Substitutions in a nanobody against an ABM domain-containing protein

The target is an ABM domain-containing protein from a Gammaproteobacteria bacterium.

Target sequence: MSEKVIEMATIKLLPGKTEQDLLQASEKFQQDFVNGLKGFISRELVHVKDNEYADIVHWQSMEDAKAVLTQEMSSDACMGFFSLMEMDKENPEAGVTHFKSLALYEAGHS

Starting nanobody, numbered sequentially along the chain: DVQLQASGGGSVQAGGSLRLSCVASQNVNDSHPMGWYRQVPGSQRERVALIFLSLIQYAGSVEGRFTISRDNAKNSIYLQMNNLKPEDSAVYYCRAFDGGIYWGQGTQVTVSS

Folding the sequences together gives this model.
Amino acid sequence: MSEKVIEMATIKLLPGKTEQDLLQASEKFQQDFVNGLKGFISRELVHVKDNEYADIVHWQSMEDAKAVLTQEMSSDACMGFFSLMEMDKENPEAGVTHFKSLALYEAGHS
Amino acid sequence: DVQLQASGGGSVQAGGSLRLSCVASQNVNDSHPMGWYRQVPGSQRERVALIFLSLIQYAGSVEGRFTISRDNAKNSIYLQMNNLKPEDSAVYYCRAFDGGIYWGQGTQVTVSS
Repeated sequence: MSEKVIEMATIKLLPGKTEQDLLQASEKFQQDFVNGLKGFISRELVHVKDNEYADIVHWQSMEDAKAVLTQEMSSDACMGFFSLMEMDKENPEAGVTHFKSLALYEAGHS
Repeated sequence: DVQLQASGGGSVQAGGSLRLSCVASQNVNDSHPMGWYRQVPGSQRERVALIFLSLIQYAGSVEGRFTISRDNAKNSIYLQMNNLKPEDSAVYYCRAFDGGIYWGQGTQVTVSS
């Protein structure tokens, strides 16, 4: 039985890039790439401080989260999104952490 | 906007080599995915090579014969095309990502048998 996974990807915008640039590319990234991914549950783009952001993604399984790596380079939307941020040349996954989800508590319906 | 200028096309006999160059109008770095595409009349553009960070990908039809490289100090990418075949004849375009997609003008490559 697969455990659900939370992915946290840190984002530091390149010089001259704005939050508006990020939001525009993020919307295209969601529509053209993320919505088609197997096991995708939800995604929230958050502001941390200054030019730093984080992309928080919920997946059905670790297998689903890891399968994304082979698909990213075939997506114009992915490449457009990634082109806005600093990335480590030798380890592009350095800013990405995966967590096994143990429990999720949601507010009750009224 | 990024302006891209591709050059280096020409005519060559099969088995020959050519080197394409693409210069960007503004600073580019390893975070800007860039690549080469080609198009024959009546077909869609196909990706020939992509460079992004340390990752390089080639179309299967050119792997082992073509080499993409990047020189960020010159805001340029290159395509070294060796052992050219008539099937490689096409208009070659460079492309870069900087939030959006930017295309260069094409450069014609013609390979005669």

Every structure and binding effect here is a model prediction, and experiments might show something different.

1. Does Leu53→Asp, in the nanobody's CDR2, improve predicted binding over the starting sequence? No, predicted binding declines. Leu53 rests against the target's Met87, Lys89 and Pro92, while aspartate keeps only Lys89. The binder's Ser54 also loosens its hold on Lys89, and new polar contacts with the target's Asp76 do not compensate. A short, charged side chain probably suits this largely nonpolar patch poorly. The starting sequence remains the parent sequence.

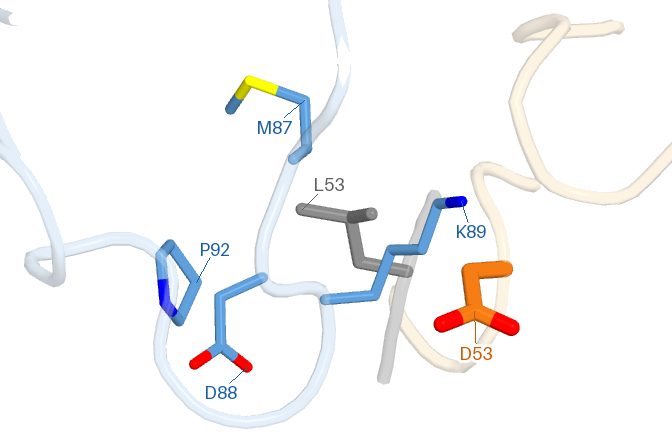
Leu53→Asp near the target's Met87, Lys89 and Pro92, with the old side chain in gray, the new one in orange and target residues in blue. The close-ups each come from a single predicted structure, whose polar contacts are dashed; the text goes by what most predictions agree on, which may be fewer bonds.

2. Should the CDR2 mutant Ser54→Asn be considered a downgrade from the parent sequence? No, the prediction is essentially a lateral move. Asparagine, like serine, touches the target's Lys89 and hydrogen-bonds to its backbone. The bond joining the two residues' backbones disappears at no evident cost, so either small polar residue seems to serve. Ser54 stays.

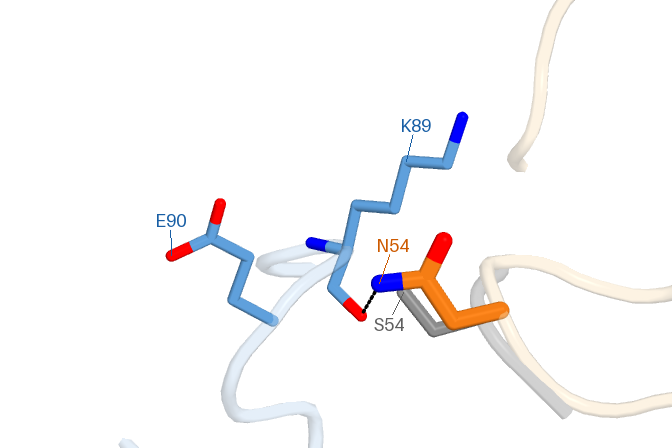
Ser54→Asn beside the target's Lys89 and Glu90.

3. Is modelled binding worse or better with Phe52→Val, also in CDR2? Worse. The phenylalanine ring spans the target's Met73, Phe82 and Met87, whereas valine reaches only Met73. The binder's Gly99 gains a backbone bond to the target's Gly80, while its Ser54 loses one to Lys89. Valine is hydrophobic too, but it appears too small to cover this surface, and Phe52 is retained.

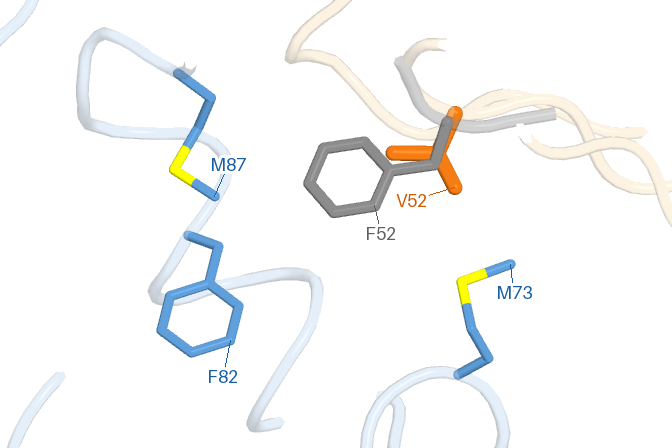
Phe52→Val with the target's Met73, Phe82 and Met87.

4. Does Pro33→Leu, in CDR1, favour or disfavour binding? It is predicted to disfavour binding heavily. Proline sits against Met79 and Ser83 on a target helix. The mutant cannot be placed on the target with confidence, so its contacts cannot explain the result. Leucine may be too bulky, or the loop may need proline's rigid backbone. The parent sequence keeps Pro33.

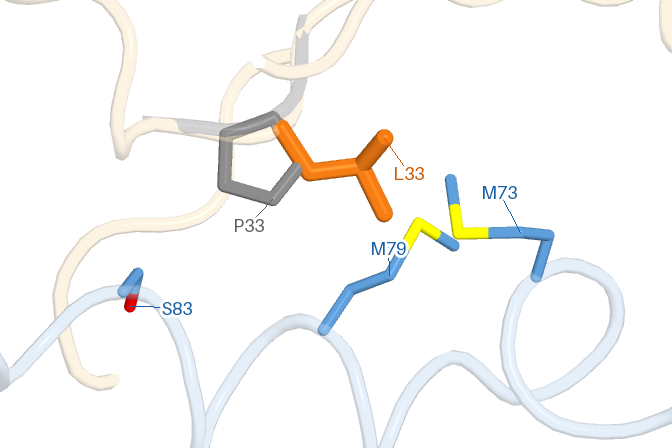
Pro33→Leu, laid onto the parent sequence's pose, near the target's Met73, Met79 and Ser83.

5. What is the expected outcome of Ser31→Tyr, in CDR1? Probably improved binding. Serine hydrogen-bonds to the backbone of the target's Met85. Tyrosine gives that up and lies against the target's Leu14, Glu86 and Met87. The broad ring plausibly buries enough surface to outweigh both that loss and the loss of the backbone-to-backbone bond between the binder's Ser54 and the target's Lys89. This mutant becomes the parent sequence.

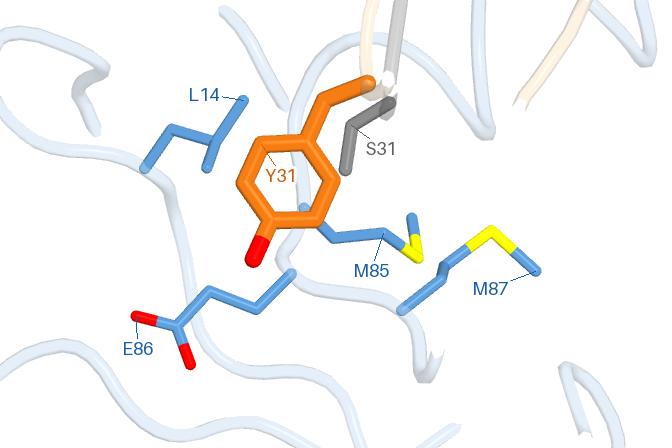
Ser31→Tyr among the target's Leu14, Met85, Glu86 and Met87.

6. Compared with the parent sequence, does Leu50→Lys in CDR2 improve predicted binding? No, it is predicted to fall. Leucine nestles against the target's Met73 and Met79, and lysine replaces that packing with a hydrogen bond to the Met73 backbone. The binder's Arg47 and Ser54 also lose hydrogen bonds to the target. Putting a charge where two methionines had a hydrophobic partner is probably a poor trade, and Leu50 stays.

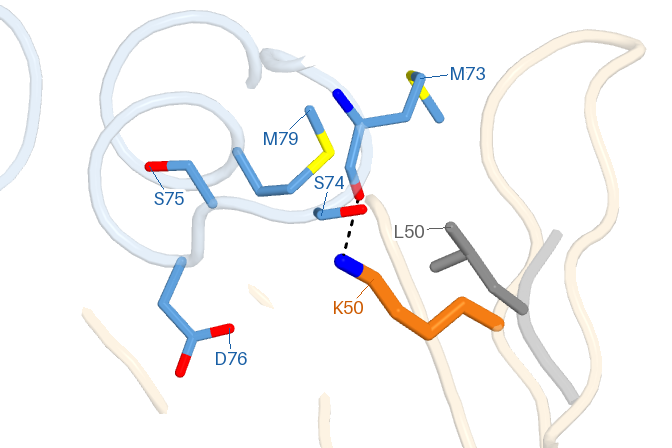
Leu50→Lys near the target's Met73, Asp76 and Met79.

7. With Tyr31 now in the binder, is Ser54→Asn a downgrade? No, the computed result is again about level. Asparagine preserves the hydrogen bond to the backbone of the target's Lys89, leans on that residue and adds a hydrogen bond to Glu90. Meanwhile, the binder's Leu50 loses touch with the target's Met73. The changes may offset each other, or the new bond may be worth little. The parent sequence is unchanged.

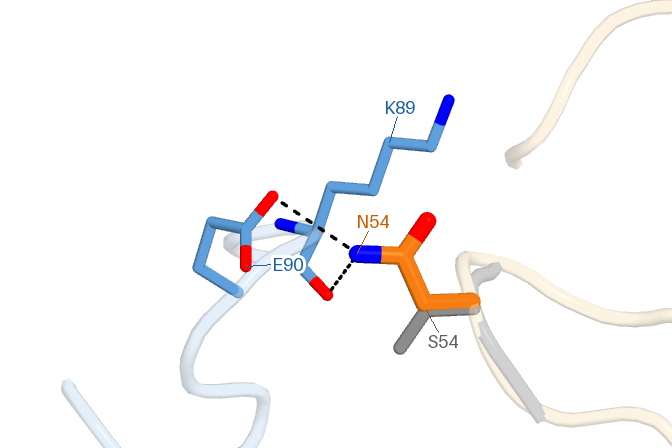
Ser54→Asn in the Tyr31 background, with the target's Lys89 and Glu90.

8. Is predicted binding worse or better with Asp30→Glu, in CDR1? Worse. Aspartate both touches the target's Lys89 and forms a salt bridge with it. Glutamate still touches the lysine, but the bridge is gone. Since the charge is the same, the likely cause is geometry, with the extra methylene carrying the carboxylate out of position. Asp30 is kept.

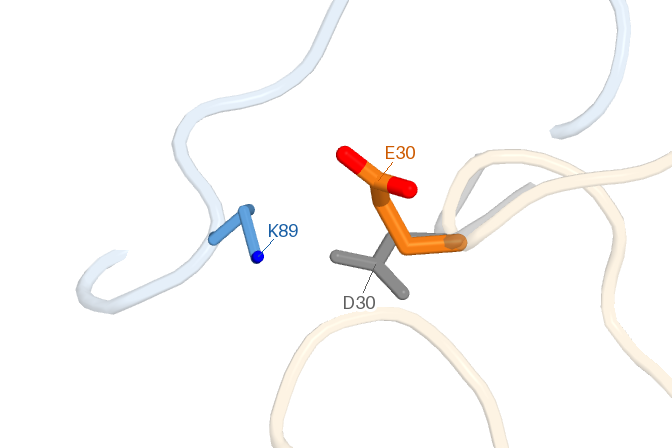
Asp30→Glu next to the target's Lys89.

9. Does the CDR2 substitution Leu55→Arg favour or disfavour binding? It favours binding in the model. Leucine contacts only the target's Met73. Arginine keeps that contact and adds a salt bridge to neighbouring Glu72, so its long stem and charged tip both appear useful. The binder's framework residue Arg47 also gains a salt bridge to the target's Asp76, its Gln57 meets Met73, and its Phe52 shifts from Met73 to Met79. Arg55 joins Tyr31 in the parent sequence.

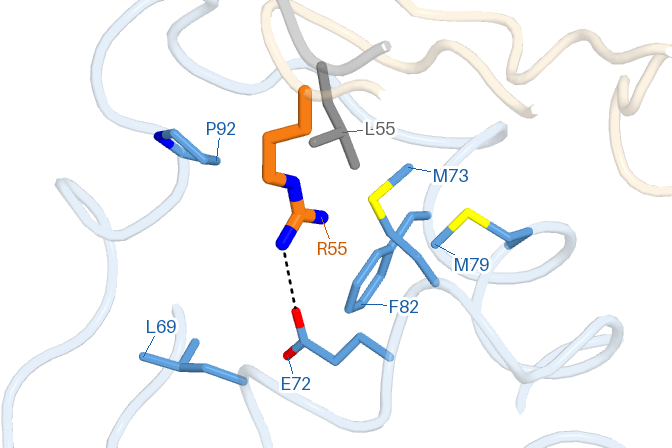
Leu55→Arg with the target's Glu72 and Met73 and nearby Met79 and Phe82.

10. What should we expect from Gln57→Phe, in CDR2? Probably much diminished binding. Glutamine lies along the target's Met73 and hydrogen-bonds to Ser74, and phenylalanine keeps only the Met73 contact. The binder's Arg47 loses its bridge to Asp76, and its Phe52 moves back from Met79 to Met73. These changes hardly explain so large a drop, though a bulky ring may disturb how the surfaces meet. Gln57 stays.

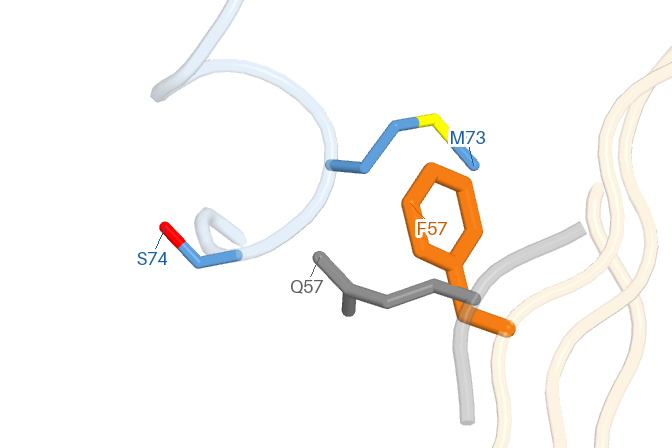
Gln57→Phe beside the target's Met73 and Ser74.

11. Does Gln57→Asp improve on the parent sequence? No, predicted binding is on a par. Aspartate only grazes the target's Met73 and makes no hydrogen bond to Ser74, and the bridge from the binder's Arg47 to Asp76 is lost again. Those polar bonds therefore look dispensable, which suggests that phenylalanine's bulk or nonpolar character was the trouble. The substitution is not carried forward.

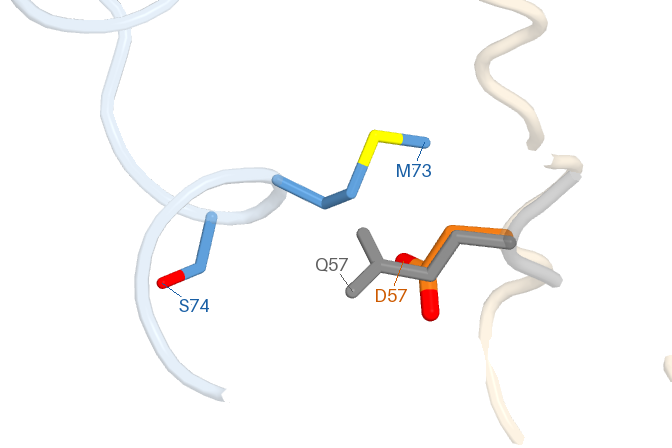
Gln57→Asp beside the target's Met73 and Ser74.

12. Is the CDR2 mutant Leu53→Gln a downgrade from the parent sequence? Yes, a predicted downgrade. Glutamine still meets the target's Met87 and Lys89 and even adds a hydrogen bond to the Met87 backbone, but it loses Pro92. Like aspartate, it brings a polar group to a patch that seems to reward nonpolar coverage more than hydrogen bonding. Leu53 remains.

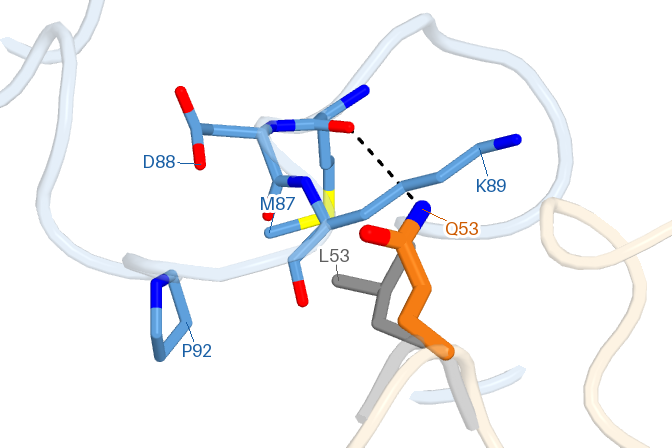
Leu53→Gln near the target's Met87, Lys89 and Pro92.

13. Is computed binding worse or better with Arg95→Leu, in CDR3? Neither; it is about the same. Arginine forms a salt bridge with the target's Asp76, while leucine makes no lasting contact with the target. However, the binder's Tyr37 gains a hydrogen bond to Asp76, and its Arg47 keeps its own bridge and now touches Ser74. With other partners available, Asp76 may not need Arg95. The parent sequence is left as it is.

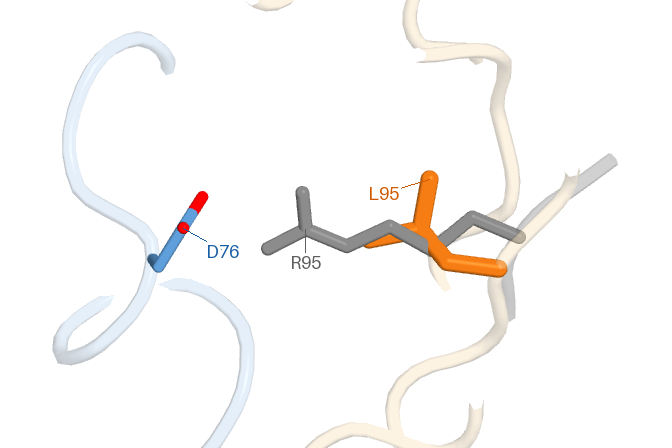
Arg95→Leu opposite the target's Asp76.

14. Does the CDR3 charge reversal Asp98→Lys favour or disfavour binding? It is predicted to do neither. Aspartate forms a salt bridge with the target's Lys17, whereas lysine merely brushes Lys17 and Ser83. The binder's Ile101 also loses contact with the target's Asp76. The bridge apparently contributes little, perhaps because water competes for it, and a flexible lysine can turn away from a like charge. Asp98 stays.

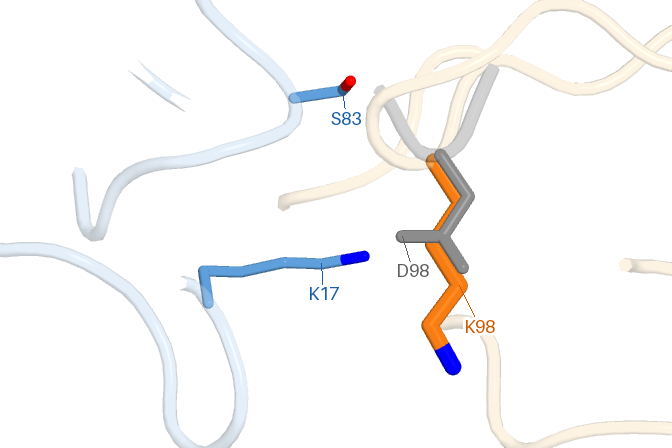
Asp98→Lys near the target's Lys17 and Ser83.

15. What is the expected outcome of Tyr31→Ser, which restores the original CDR1 residue? Probably little change in binding. Tyrosine's packing against the target's Leu14, Glu86 and Met87 gives way to faint contacts across the same region. The contacts do not explain why removing the ring is harmless when adding it helped. Its benefit may matter less once the binder has Arg55, or may be less secure than it first looked. Tyr31 is retained.

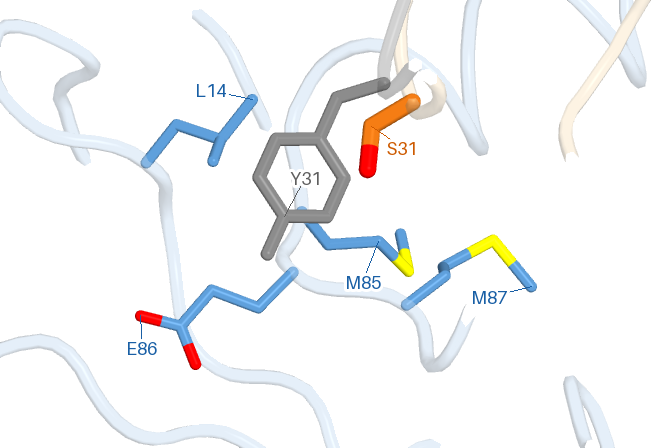
Tyr31→Ser among the target's Leu14, Met85, Glu86 and Met87.

16. Does Leu53→Trp, in CDR2, improve predicted binding over the parent sequence? No, the prediction drops sharply. Tryptophan touches the target's Met87 and Lys89 but misses Pro92. In CDR1, the binder's Asp30 stops packing against Lys89 and its Tyr31 loses Met87. The large ring probably crowds the site and unsettles the neighbouring loop, so hydrophobicity alone seems insufficient. Leu53 is kept.

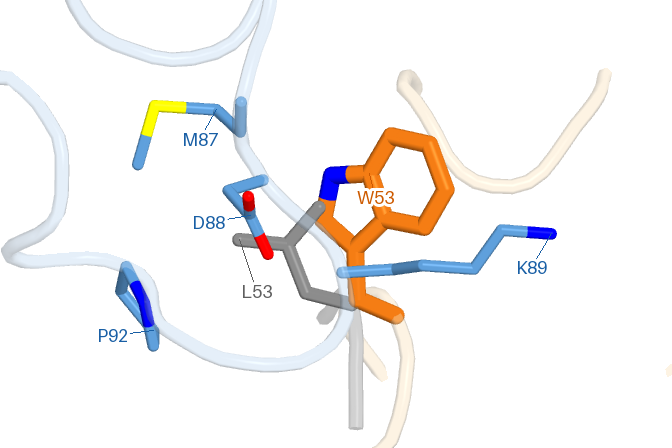
Leu53→Trp near the target's Met87, Lys89 and Pro92.

17. Should Leu53→Ile count as a downgrade? Yes, it is computed to be one. Isoleucine holds on to the target's Met87 and Pro92 but loses Lys89. It matches leucine in size and differs in branching closer to the backbone, so shape is the likely cause. Of the residues tried here, only leucine reaches Met87, Lys89 and Pro92 together, and it stays in the parent sequence.

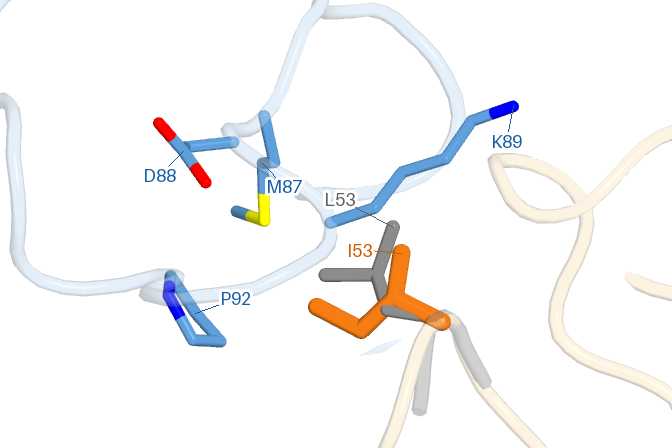
Leu53→Ile near the target's Met87, Lys89 and Pro92.

18. Is predicted binding worse or better with Gly99→Ser, in CDR3? Worse. Glycine's backbone hydrogen-bonds to the target's Ser83, and serine loses that bond and touches Asp21 instead. The binder's Ile101 leaves the target's Asp76, and new contacts from its Tyr37, Arg47 and Phe52 do not make up the difference. The loop may need glycine's flexibility or lack of a side chain to approach the helix. Gly99 stays.

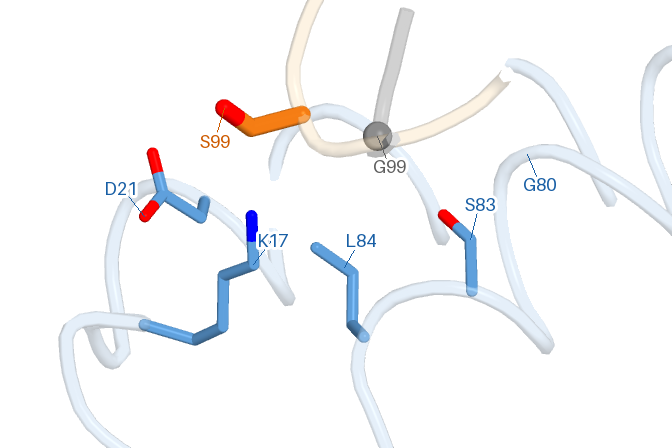
Gly99→Ser near the target's Asp21, Gly80 and Ser83.

The best design overall carries Ser31→Tyr and Leu55→Arg. It is predicted to bind far better than the starting nanobody, with a confidently modelled interface.

Final sequence: DVQLQASGGGSVQAGGSLRLSCVASQNVNDYHPMGWYRQVPGSQRERVALIFLSRIQYAGSVEGRFTISRDNAKNSIYLQMNNLKPEDSAVYYCRAFDGGIYWGQGTQVTVSS

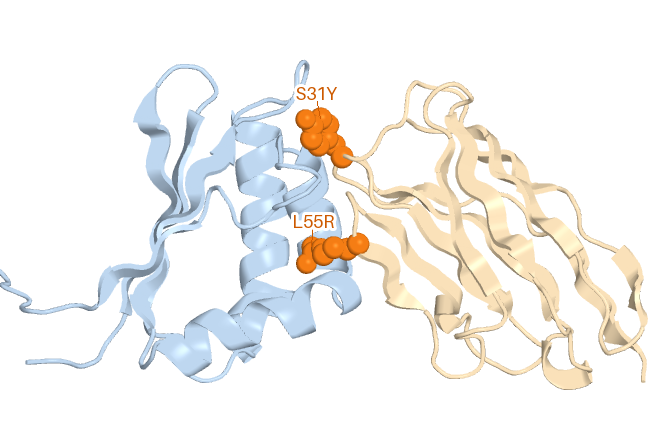
The whole final complex, with the target in pale blue, the binder in pale orange and the side chains that differ from the start as orange spheres.

What, then, does this target want from a binder? The predictions favour closely fitted nonpolar side chains over its Met73, Met79, Phe82, Met87 and Pro92. In the nanobody, that means compact Pro33, hydrophobic Leu50, the broad ring of Phe52 and the particular shape of Leu53. They also favour a short acid at binder position 30 for the target's Lys89, arginine at 55 for Glu72 and Met73, and glycine at 99 for a backbone bond to Ser83.

Tyrosine at binder position 31 may help, although serine does about as well once Arg55 is present. Positions 54 and 57 accept the polar alternatives tried, and the salt bridges from Arg95 and Asp98 each appear dispensable. The predictions argue against a charge at 50, a polar or differently shaped residue at 53, a small side chain at 52, a longer acid at 30 and serine at 99. They argue most strongly against added bulk at binder positions 33, 53 and 57.